Designing an antibody Fv against a bulb-type lectin domain

The target is a bulb-type lectin domain-containing protein from Percomorphaceae, possibly just one domain of it: MSKNSISTNQELRKGESLVSVNGNFKAILQEDGNFVVYKWSPIWATATNGKNPARLLLQSDSNLVLYTQDDKPVWSSGTAINADIRTMRLTLTNDGRLVVTRNGAQIWSS

The starting Fv, numbered sequentially along its heavy (H:) and light (L:) chains, with target residues left unprefixed: VH: EVQLVQSGAEVKKPGESLKISCKGSGYTFTDYPIGWVRQMPGKGLEWMGIIDLANSVTRYSPSFQGQVTISADKSITTAYLQWSSLKASDTAMYYCARTSWEHPDRFPYWGQGTLVTVSS VL: DIVMTQTPLSSPVTLGQPASISCRSSQSLLDILGNQVLSWLQQRPGQPPRLLIYKASTRDSGVPDRFSGSGAGTDFTLKISRVEAEDVGVYYCMQTLELPLTFGGGTKVEIK

Structure prediction before any mutation:
Amino acid sequence: MSKNSISTNQELRKGESLVSVNGNFKAILQEDGNFVVYKWSPIWATATNGKNPARLLLQSDSNLVLYTQDDKPVWSSGTAINADIRTMRLTLTNDGRLVVTRNGAQIWSS
Amino acid sequence: EVQLVQSGAEVKKPGESLKISCKGSGYTFTDYPIGWVRQMPGKGLEWMGIIDLANSVTRYSPSFQGQVTISADKSITTAYLQWSSLKASDTAMYYCARTSWEHPDRFPYWGQGTLVTVSS
Amino acid sequence: DIVMTQTPLSSPVTLGQPASISCRSSQSLLDILGNQVLSWLQQRPGQPPRLLIYKASTRDSGVPDRFSGSGAGTDFTLKISRVEAEDVGVYYCMQTLELPLTFGGGTKVEIK
Repeated sequence: MSKNSISTNQELRKGESLVSVNGNFKAILQEDGNFVVYKWSPIWATATNGKNPARLLLQSDSNLVLYTQDDKPVWSSGTAINADIRTMRLTLTNDGRLVVTRNGAQIWSS
Repeated sequence: EVQLVQSGAEVKKPGESLKISCKGSGYTFTDYPIGWVRQMPGKGLEWMGIIDLANSVTRYSPSFQGQVTISADKSITTAYLQWSSLKASDTAMYYCARTSWEHPDRFPYWGQGTLVTVSS
Repeated sequence: DIVMTQTPLSSPVTLGQPASISCRSSQSLLDILGNQVLSWLQQRPGQPPRLLIYKASTRDSGVPDRFSGSGAGTDFTLKISRVEAEDVGVYYCMQTLELPLTFGGGTKVEIK
């Protein structure tokens, strides 16, 4: 079902997506391995097509990471910290941005 | 075998309402957007609008905004194009076509067309 | 809106000879993923449109290799290397970079 966010230690797998609350944007982990935000045409992407990721994980260390099936990272938001954070959320906003929050404060956006 | 089957030809008078259909089969209906294209007699192709069947969000060409309604019934895998009050200038062939988010420039599946004739 | 301009309007061709159709867009059709989002459609007499080429140069499944697309930015070409009787019809380019989707005015290919 459509959701606009995932929380700490949740993931998106290939074919899974986020849809903004207003319905105007979709973020999808594609079969070709790219993670792409669409309005109609793509407006942002990780450019990981061909790198064979299996899942996009929002980690408790605050990092957002694309992993292969055997847990090799192929992309990240670069936001890891040395802490165990239980209040992370990745949201696809109504203006088409992906935003990572920690304790409700933005630490990264697409 | 992906198929889009459209409802039959219509002969109408100005001011009448009309709802034409496009039934998708052979695939998961909600995974793919459906677009509508008009072709006036002897003329080229015009994009009218598109519906994202996962969330039922529609987007219209400015030329058709407020002139038609695009909708769907997911339970019978059918998209619709609807007029509340037809005009003679609505006489045309209407096609539905399926695309995808991953290849939005790829429209490999088209309905057979529905001819709508509006005359007094 | 992106304006799509096709030339020629009509292309009478001797059977077995090549045909070339040009499409120009009012702005670049390159998307952020590096794709040229230009498609070519064929419409045979009395039939719905049929996808031939997408992403400027990729043939859709089942399209004969005598059809080829090329170009980038604002200038695109569809070539038919050897026109066959079944190739008679009207050819359209279409951009899908942004809404509203827009088509070229069409090029009629016919046997002379």

All structures and binding effects here are computed predictions, and none has been measured in an experiment.

1. The first step is a double swap in CDR-L1, L:I32->V/L:L33->I. L:I32 rests against the target's P42, I43 and W44, and L:L33 against P42. With both swaps introduced, predicted affinity falls, so the starting design remains the running best. The variant has no reliable placement on the target, which leaves its contacts unknown and neither swap individually to blame.

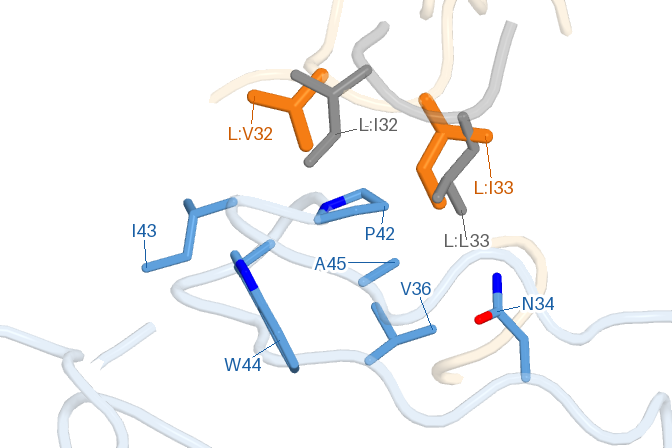
L:I32->V/L:L33->I near P42, I43 and W44, with old side chains in gray, new ones in orange and target residues in blue. The close-ups each come from a single predicted structure, whose polar contacts are dashed; the description keeps to bonds found in a majority of the models.

2. H:P33->L replaces a CDR-H1 proline that makes no consistent contact with the target. With it in place, predicted binding is far stronger than for the running best, and the swap is carried forward. The leucine only grazes W40, while H:W101 gains a contact with I28. So light a touch hardly explains the gain, and removing the proline may instead help the neighboring loops settle.

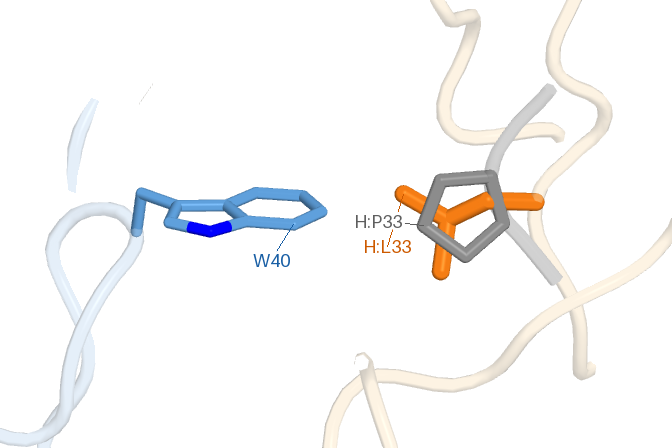
H:P33->L beside the target's W40.

3. L:L33->F puts an aromatic ring in CDR-L1, where the leucine now lies against V36 and P42. Binding drops sharply, per the model, and the leucine stays. The phenylalanine meets P42 and A45 but loses V36. Elsewhere, H:R59 settles against N24 and H:T99 against W40, while H:W101 loses I28 and L:D31 loses P42. The larger ring seems to shift the fit of both chains.

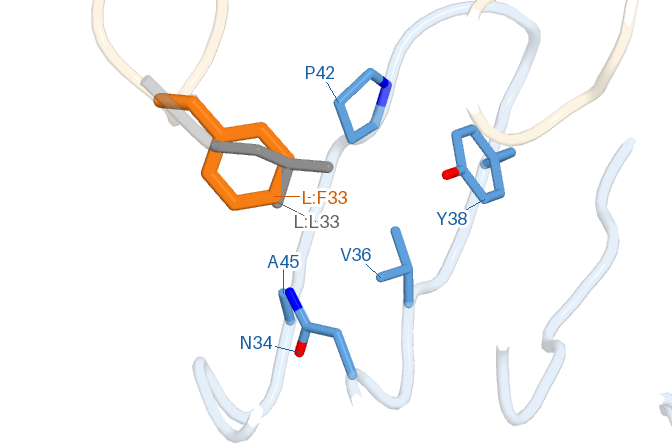
L:L33->F with the target's V36, P42 and A45.

4. H:D52->E lengthens a CDR-H2 acid that forms a salt bridge with K26 in the running best. The predicted interaction suffers badly, and the swap is dropped. Glutamate keeps the bridge, but H:W101 loses I28 and the contacts around W40 rearrange, with H:P104 gaining a backbone hydrogen bond to it and L:T96 losing one. Since the charge is unchanged, the extra length is the likely problem.

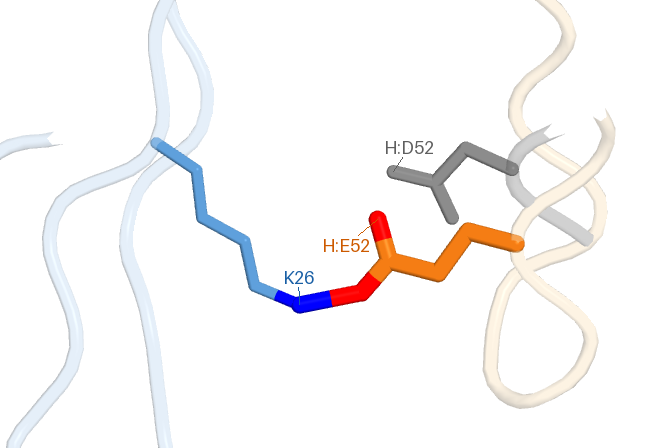
H:D52->E next to the target's K26.

5. H:N55->T/L:E98->R changes the edges of the interface, where H:N55 in CDR-H2 brushes S2, V19 and G23, and L:E98 in CDR-L3 brushes W40 and S41. With the pair introduced, computed affinity falls, and neither is kept. The threonine skims only V19 and the arginine only W40. The cost may be indirect: H:D52 loses its salt bridge, and H:W101 loses both I28 and its backbone hydrogen bond to Y38.

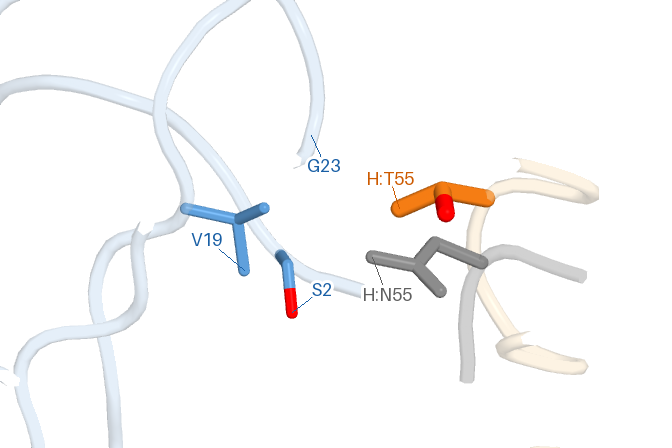
H:N55->T with the target's S2, V19 and G23.

6. L:D31->V trades a CDR-L1 aspartate that leans on P42 for a branched, nonpolar residue. With valine in place, modelled binding is far weaker than for the running best, so the aspartate stays. No dependable bound structure emerges to explain why. One possibility is that the polar side chain helps hold this loop in shape.

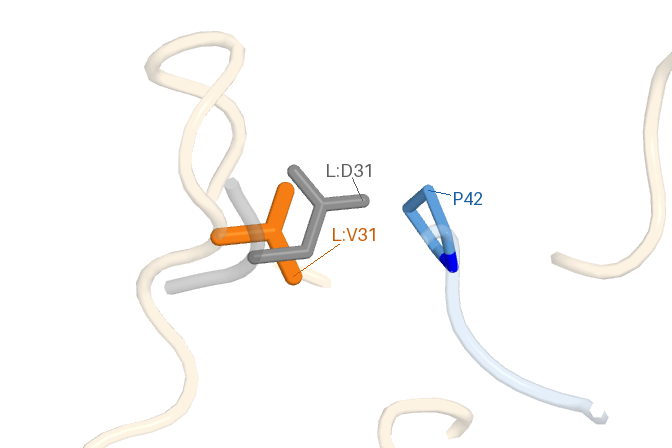
L:D31->V near the target's P42, with the variant laid onto the earlier design's pose.

7. H:R59->Y replaces a CDR-H2 arginine that hydrogen bonds to N24. Binding drops, per the model, and the running best is unchanged. The tyrosine loses that bond and makes only faint contact with G23. Arginine's long, flexible side chain probably delivers a hydrogen bond donor to this target loop in a way a rigid ring cannot.

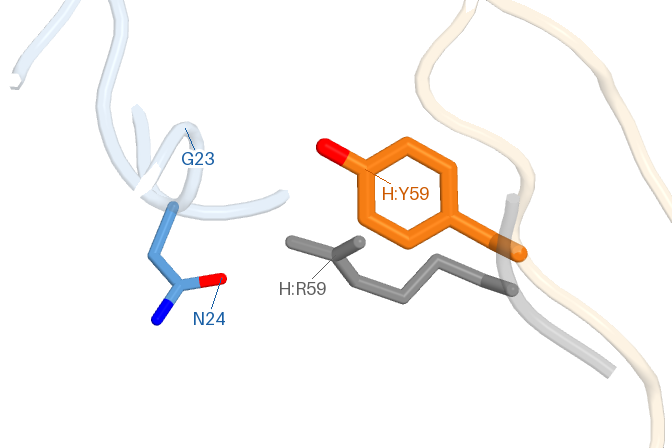
H:R59->Y beside the target's G23 and N24.

8. L:L33->W places tryptophan where the CDR-L1 leucine meets V36 and P42. The predicted interaction suffers heavily, and the swap is discarded. The variant cannot be placed on the target with confidence. Taken with the phenylalanine result, this suggests that large aromatic rings fit poorly here.

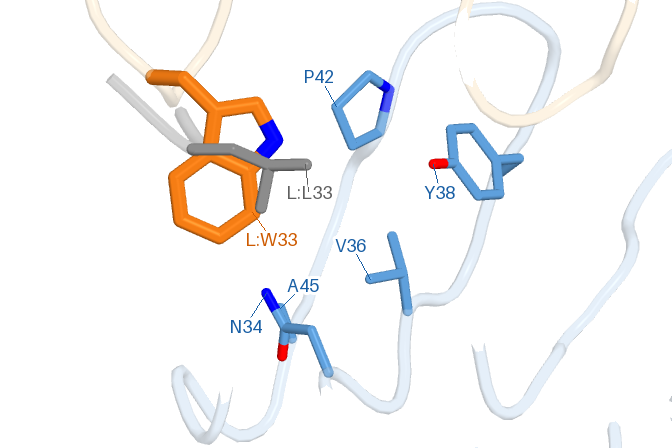
L:L33->W among the target's V36, Y38, P42 and A45.

9. L:L33->M/L:T96->Y changes the same leucine, on V36 and P42, along with a CDR-L3 threonine whose backbone hydrogen bonds to W40. With these introduced, predicted affinity falls steeply, and both are dropped. Methionine keeps the leucine's partners and adds A45, while tyrosine loses the hydrogen bond and only grazes W40 and S41. The surrounding contacts shift as they do in step 3, so either the lost bond or the longer side chain at L:33 could be responsible.

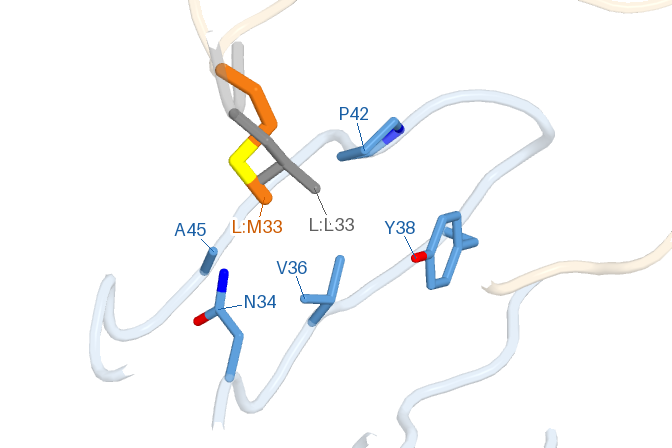
L:L33->M with the target's V36, P42 and A45.

10. L:L101->F enlarges a CDR-L3 leucine that sits against W40. With it in place, binding is predicted to be weaker than for the running best, which keeps its leucine. The phenylalanine still meets W40, and H:L33 now presses against that ring too, so the contacts do not explain the loss. Leucine may simply match the space better.

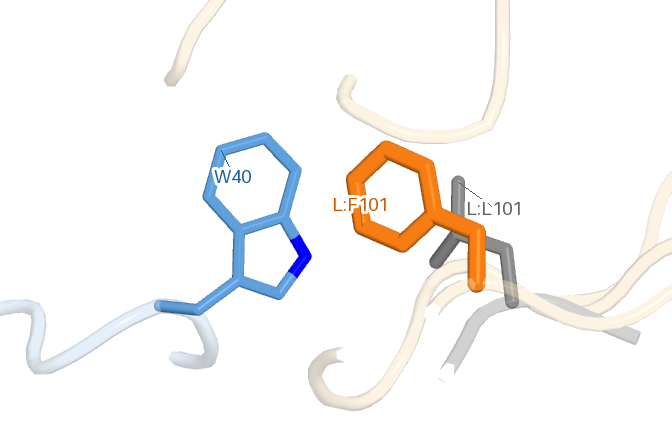
L:L101->F beside the target's W40.

11. L:I32->T puts a smaller, polar residue where the CDR-L1 isoleucine covers P42, I43 and W44. Binding drops a long way, per the model, and the isoleucine stays. There is no trustworthy pose to inspect, but this largely nonpolar patch probably needs a full-sized hydrophobic partner. That would also fit step 1, which includes a valine here.

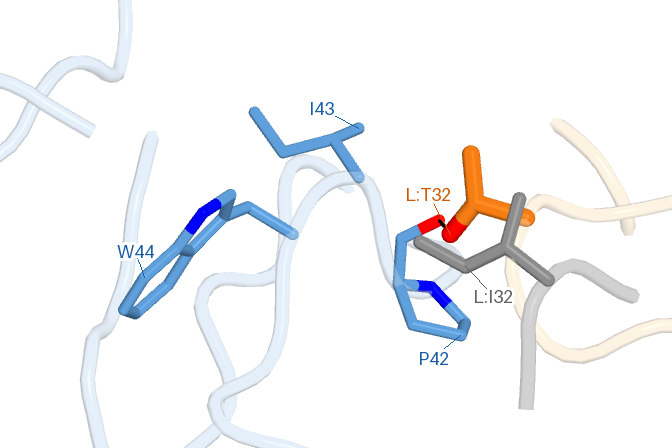
L:I32->T with the target's P42, I43 and W44.

12. H:P104->I replaces a CDR-H3 proline that rests on W40. The predicted interaction benefits, and this variant becomes the running best, with H:P33->L still in place. Isoleucine holds on to W40 and also reaches Y38. H:E102 gains contact with E31, though H:V57 eases off G23 and L:D31 off P42. Covering more of the target's aromatic surface plausibly outweighs those losses.

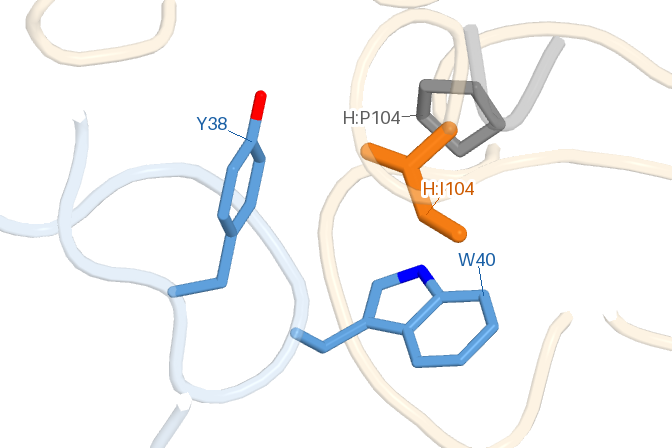
H:P104->I next to the target's Y38 and W40.

13. H:I104->L exchanges the new isoleucine, lying on Y38 and W40, for its isomer. With leucine introduced, computed affinity falls sharply, and the swap is not kept. Leucine touches the same residues, so the contacts offer no explanation. The side chains differ only in branching, which suggests that shape matters here and hydrophobicity alone is not enough.

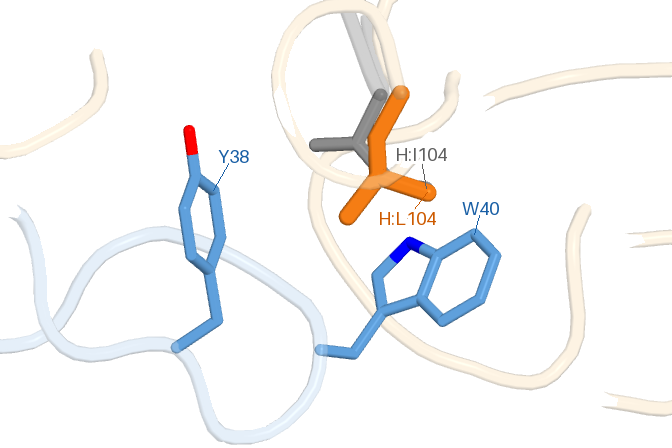
H:I104->L next to the target's Y38 and W40.

14. L:L101->P puts proline in CDR-L3, where the leucine flanks W40. With it in place, modelled binding is far weaker than for the running best, and the leucine remains. Proline still touches W40, and H:V57 and H:E102 even close in on G23 and D32, respectively. The cause is unclear from the contacts, but proline may cover W40 less well or strain the loop.

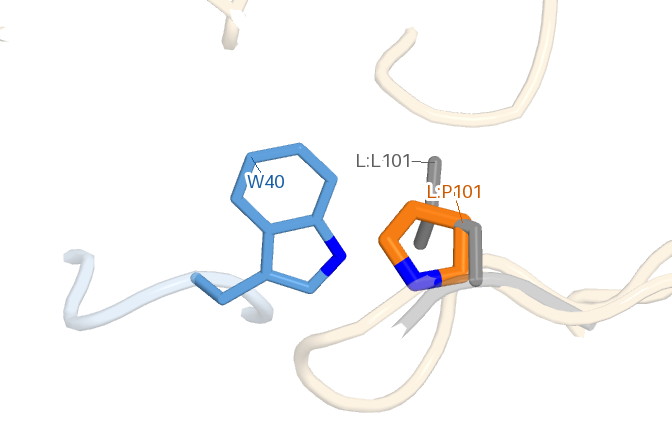
L:L101->P beside the target's W40.

15. H:R106->G/L:L101->P replaces that leucine beside W40 again, along with a CDR-H3 arginine that has no lasting contact with the target. Binding drops steeply, per the model, and neither swap is carried forward. The proline meets W40 and the glycine finds no steady partner, while H:R59 settles against N24 and H:W101 loses I28. The proline is already very costly alone, so the glycine's own effect cannot be judged.

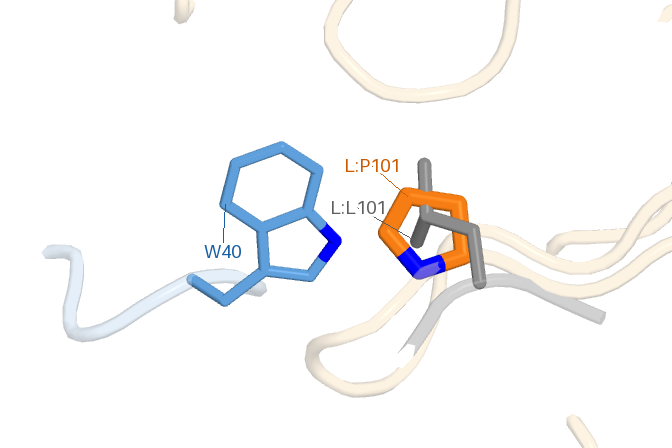
L:L101->P, from the double swap, with the target's W40.

16. H:W101->Y shrinks a CDR-H3 tryptophan that spans K26, I28, Y38 and W40 and hydrogen bonds to Y38 through its backbone. The predicted interaction suffers, so the tryptophan stays. Tyrosine preserves the hydrogen bond and most of the packing but no longer reaches W40. The larger indole ring seems better able to bridge the target's strand surface and the adjoining loop.

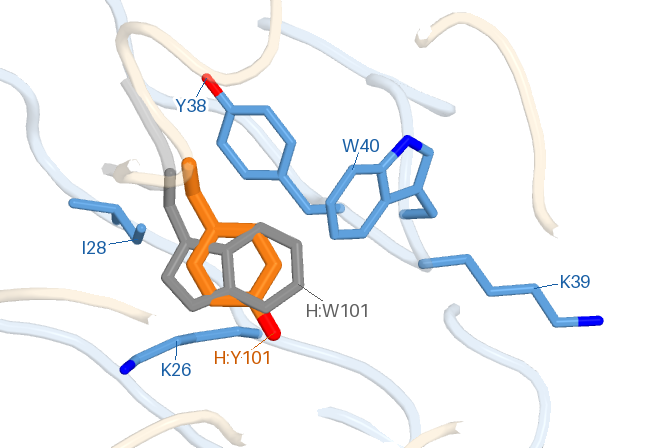
H:W101->Y among the target's K26, I28, Y38 and W40.

17. H:V57->I/H:I104->H changes a CDR-H2 valine that now just brushes G23 and the CDR-H3 isoleucine on Y38 and W40. With both introduced, predicted affinity rises, giving a new running best. H:I57 sits against G23, and H:H104 keeps Y38 and W40 while extending to S41 and P42, with a hydrogen bond to S41. A flat ring with polar nitrogens plausibly suits this mixed surface, although neither swap can be credited alone.

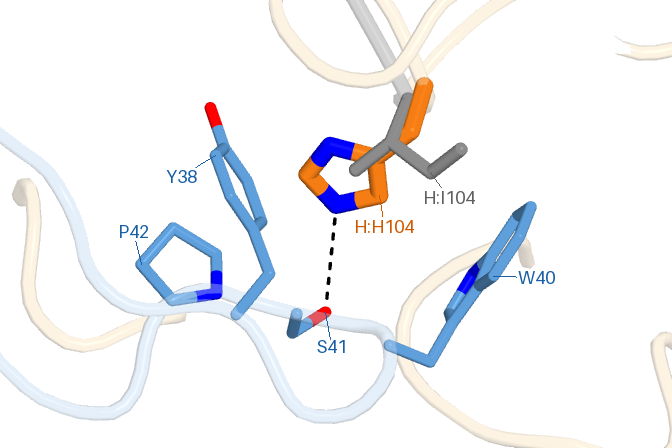
H:I104->H with the target's Y38, W40, S41 and P42.

The best design overall carries H:P33->L/H:V57->I/H:P104->H. It is predicted to bind far more strongly than the starting Fv, and its interface is modelled with confidence.

Its sequence is: VH: EVQLVQSGAEVKKPGESLKISCKGSGYTFTDYLIGWVRQMPGKGLEWMGIIDLANSITRYSPSFQGQVTISADKSITTAYLQWSSLKASDTAMYYCARTSWEHHDRFPYWGQGTLVTVSS VL: DIVMTQTPLSSPVTLGQPASISCRSSQSLLDILGNQVLSWLQQRPGQPPRLLIYKASTRDSGVPDRFSGSGAGTDFTLKISRVEAEDVGVYYCMQTLELPLTFGGGTKVEIK

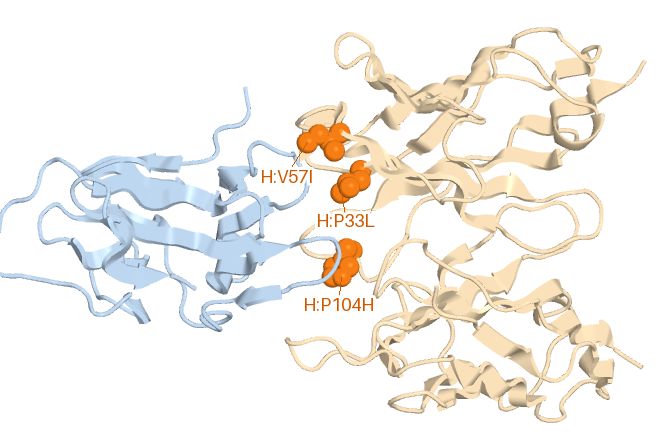
The whole final complex, with the target in pale blue, the binder in pale orange and the side chains that differ from the start as orange spheres.

The predictions favor a binder that wraps around the target's W40 loop. H:I50, L:L99 and L:L101 supply aliphatic side chains against W40, while the backbones of L:T96 and L:L97 hydrogen bond to W40 and S41. In CDR-H3, they favor tryptophan at H:101, reaching from K26 and I28 across to Y38 and W40. At H:104 they favor isoleucine or, better still when paired with H:I57 against G23, histidine. Leucine is strongly preferred to proline at H:33, despite making little direct contact.

Around that core, the predictions favor isoleucine at L:32 and leucine at L:33 for the nonpolar patch around P42, a short acid at H:52 for K26, and arginine at H:59 for the backbones of N24 and K39. They argue against aromatic rings at L:33, L:101 and H:59, proline at L:101, valine at L:31 and threonine at L:32. Even conservative swaps, such as glutamate at H:52 or leucine for isoleucine at H:104, carry large predicted costs, so this target appears to need the length and branching of a side chain matched as closely as its chemistry.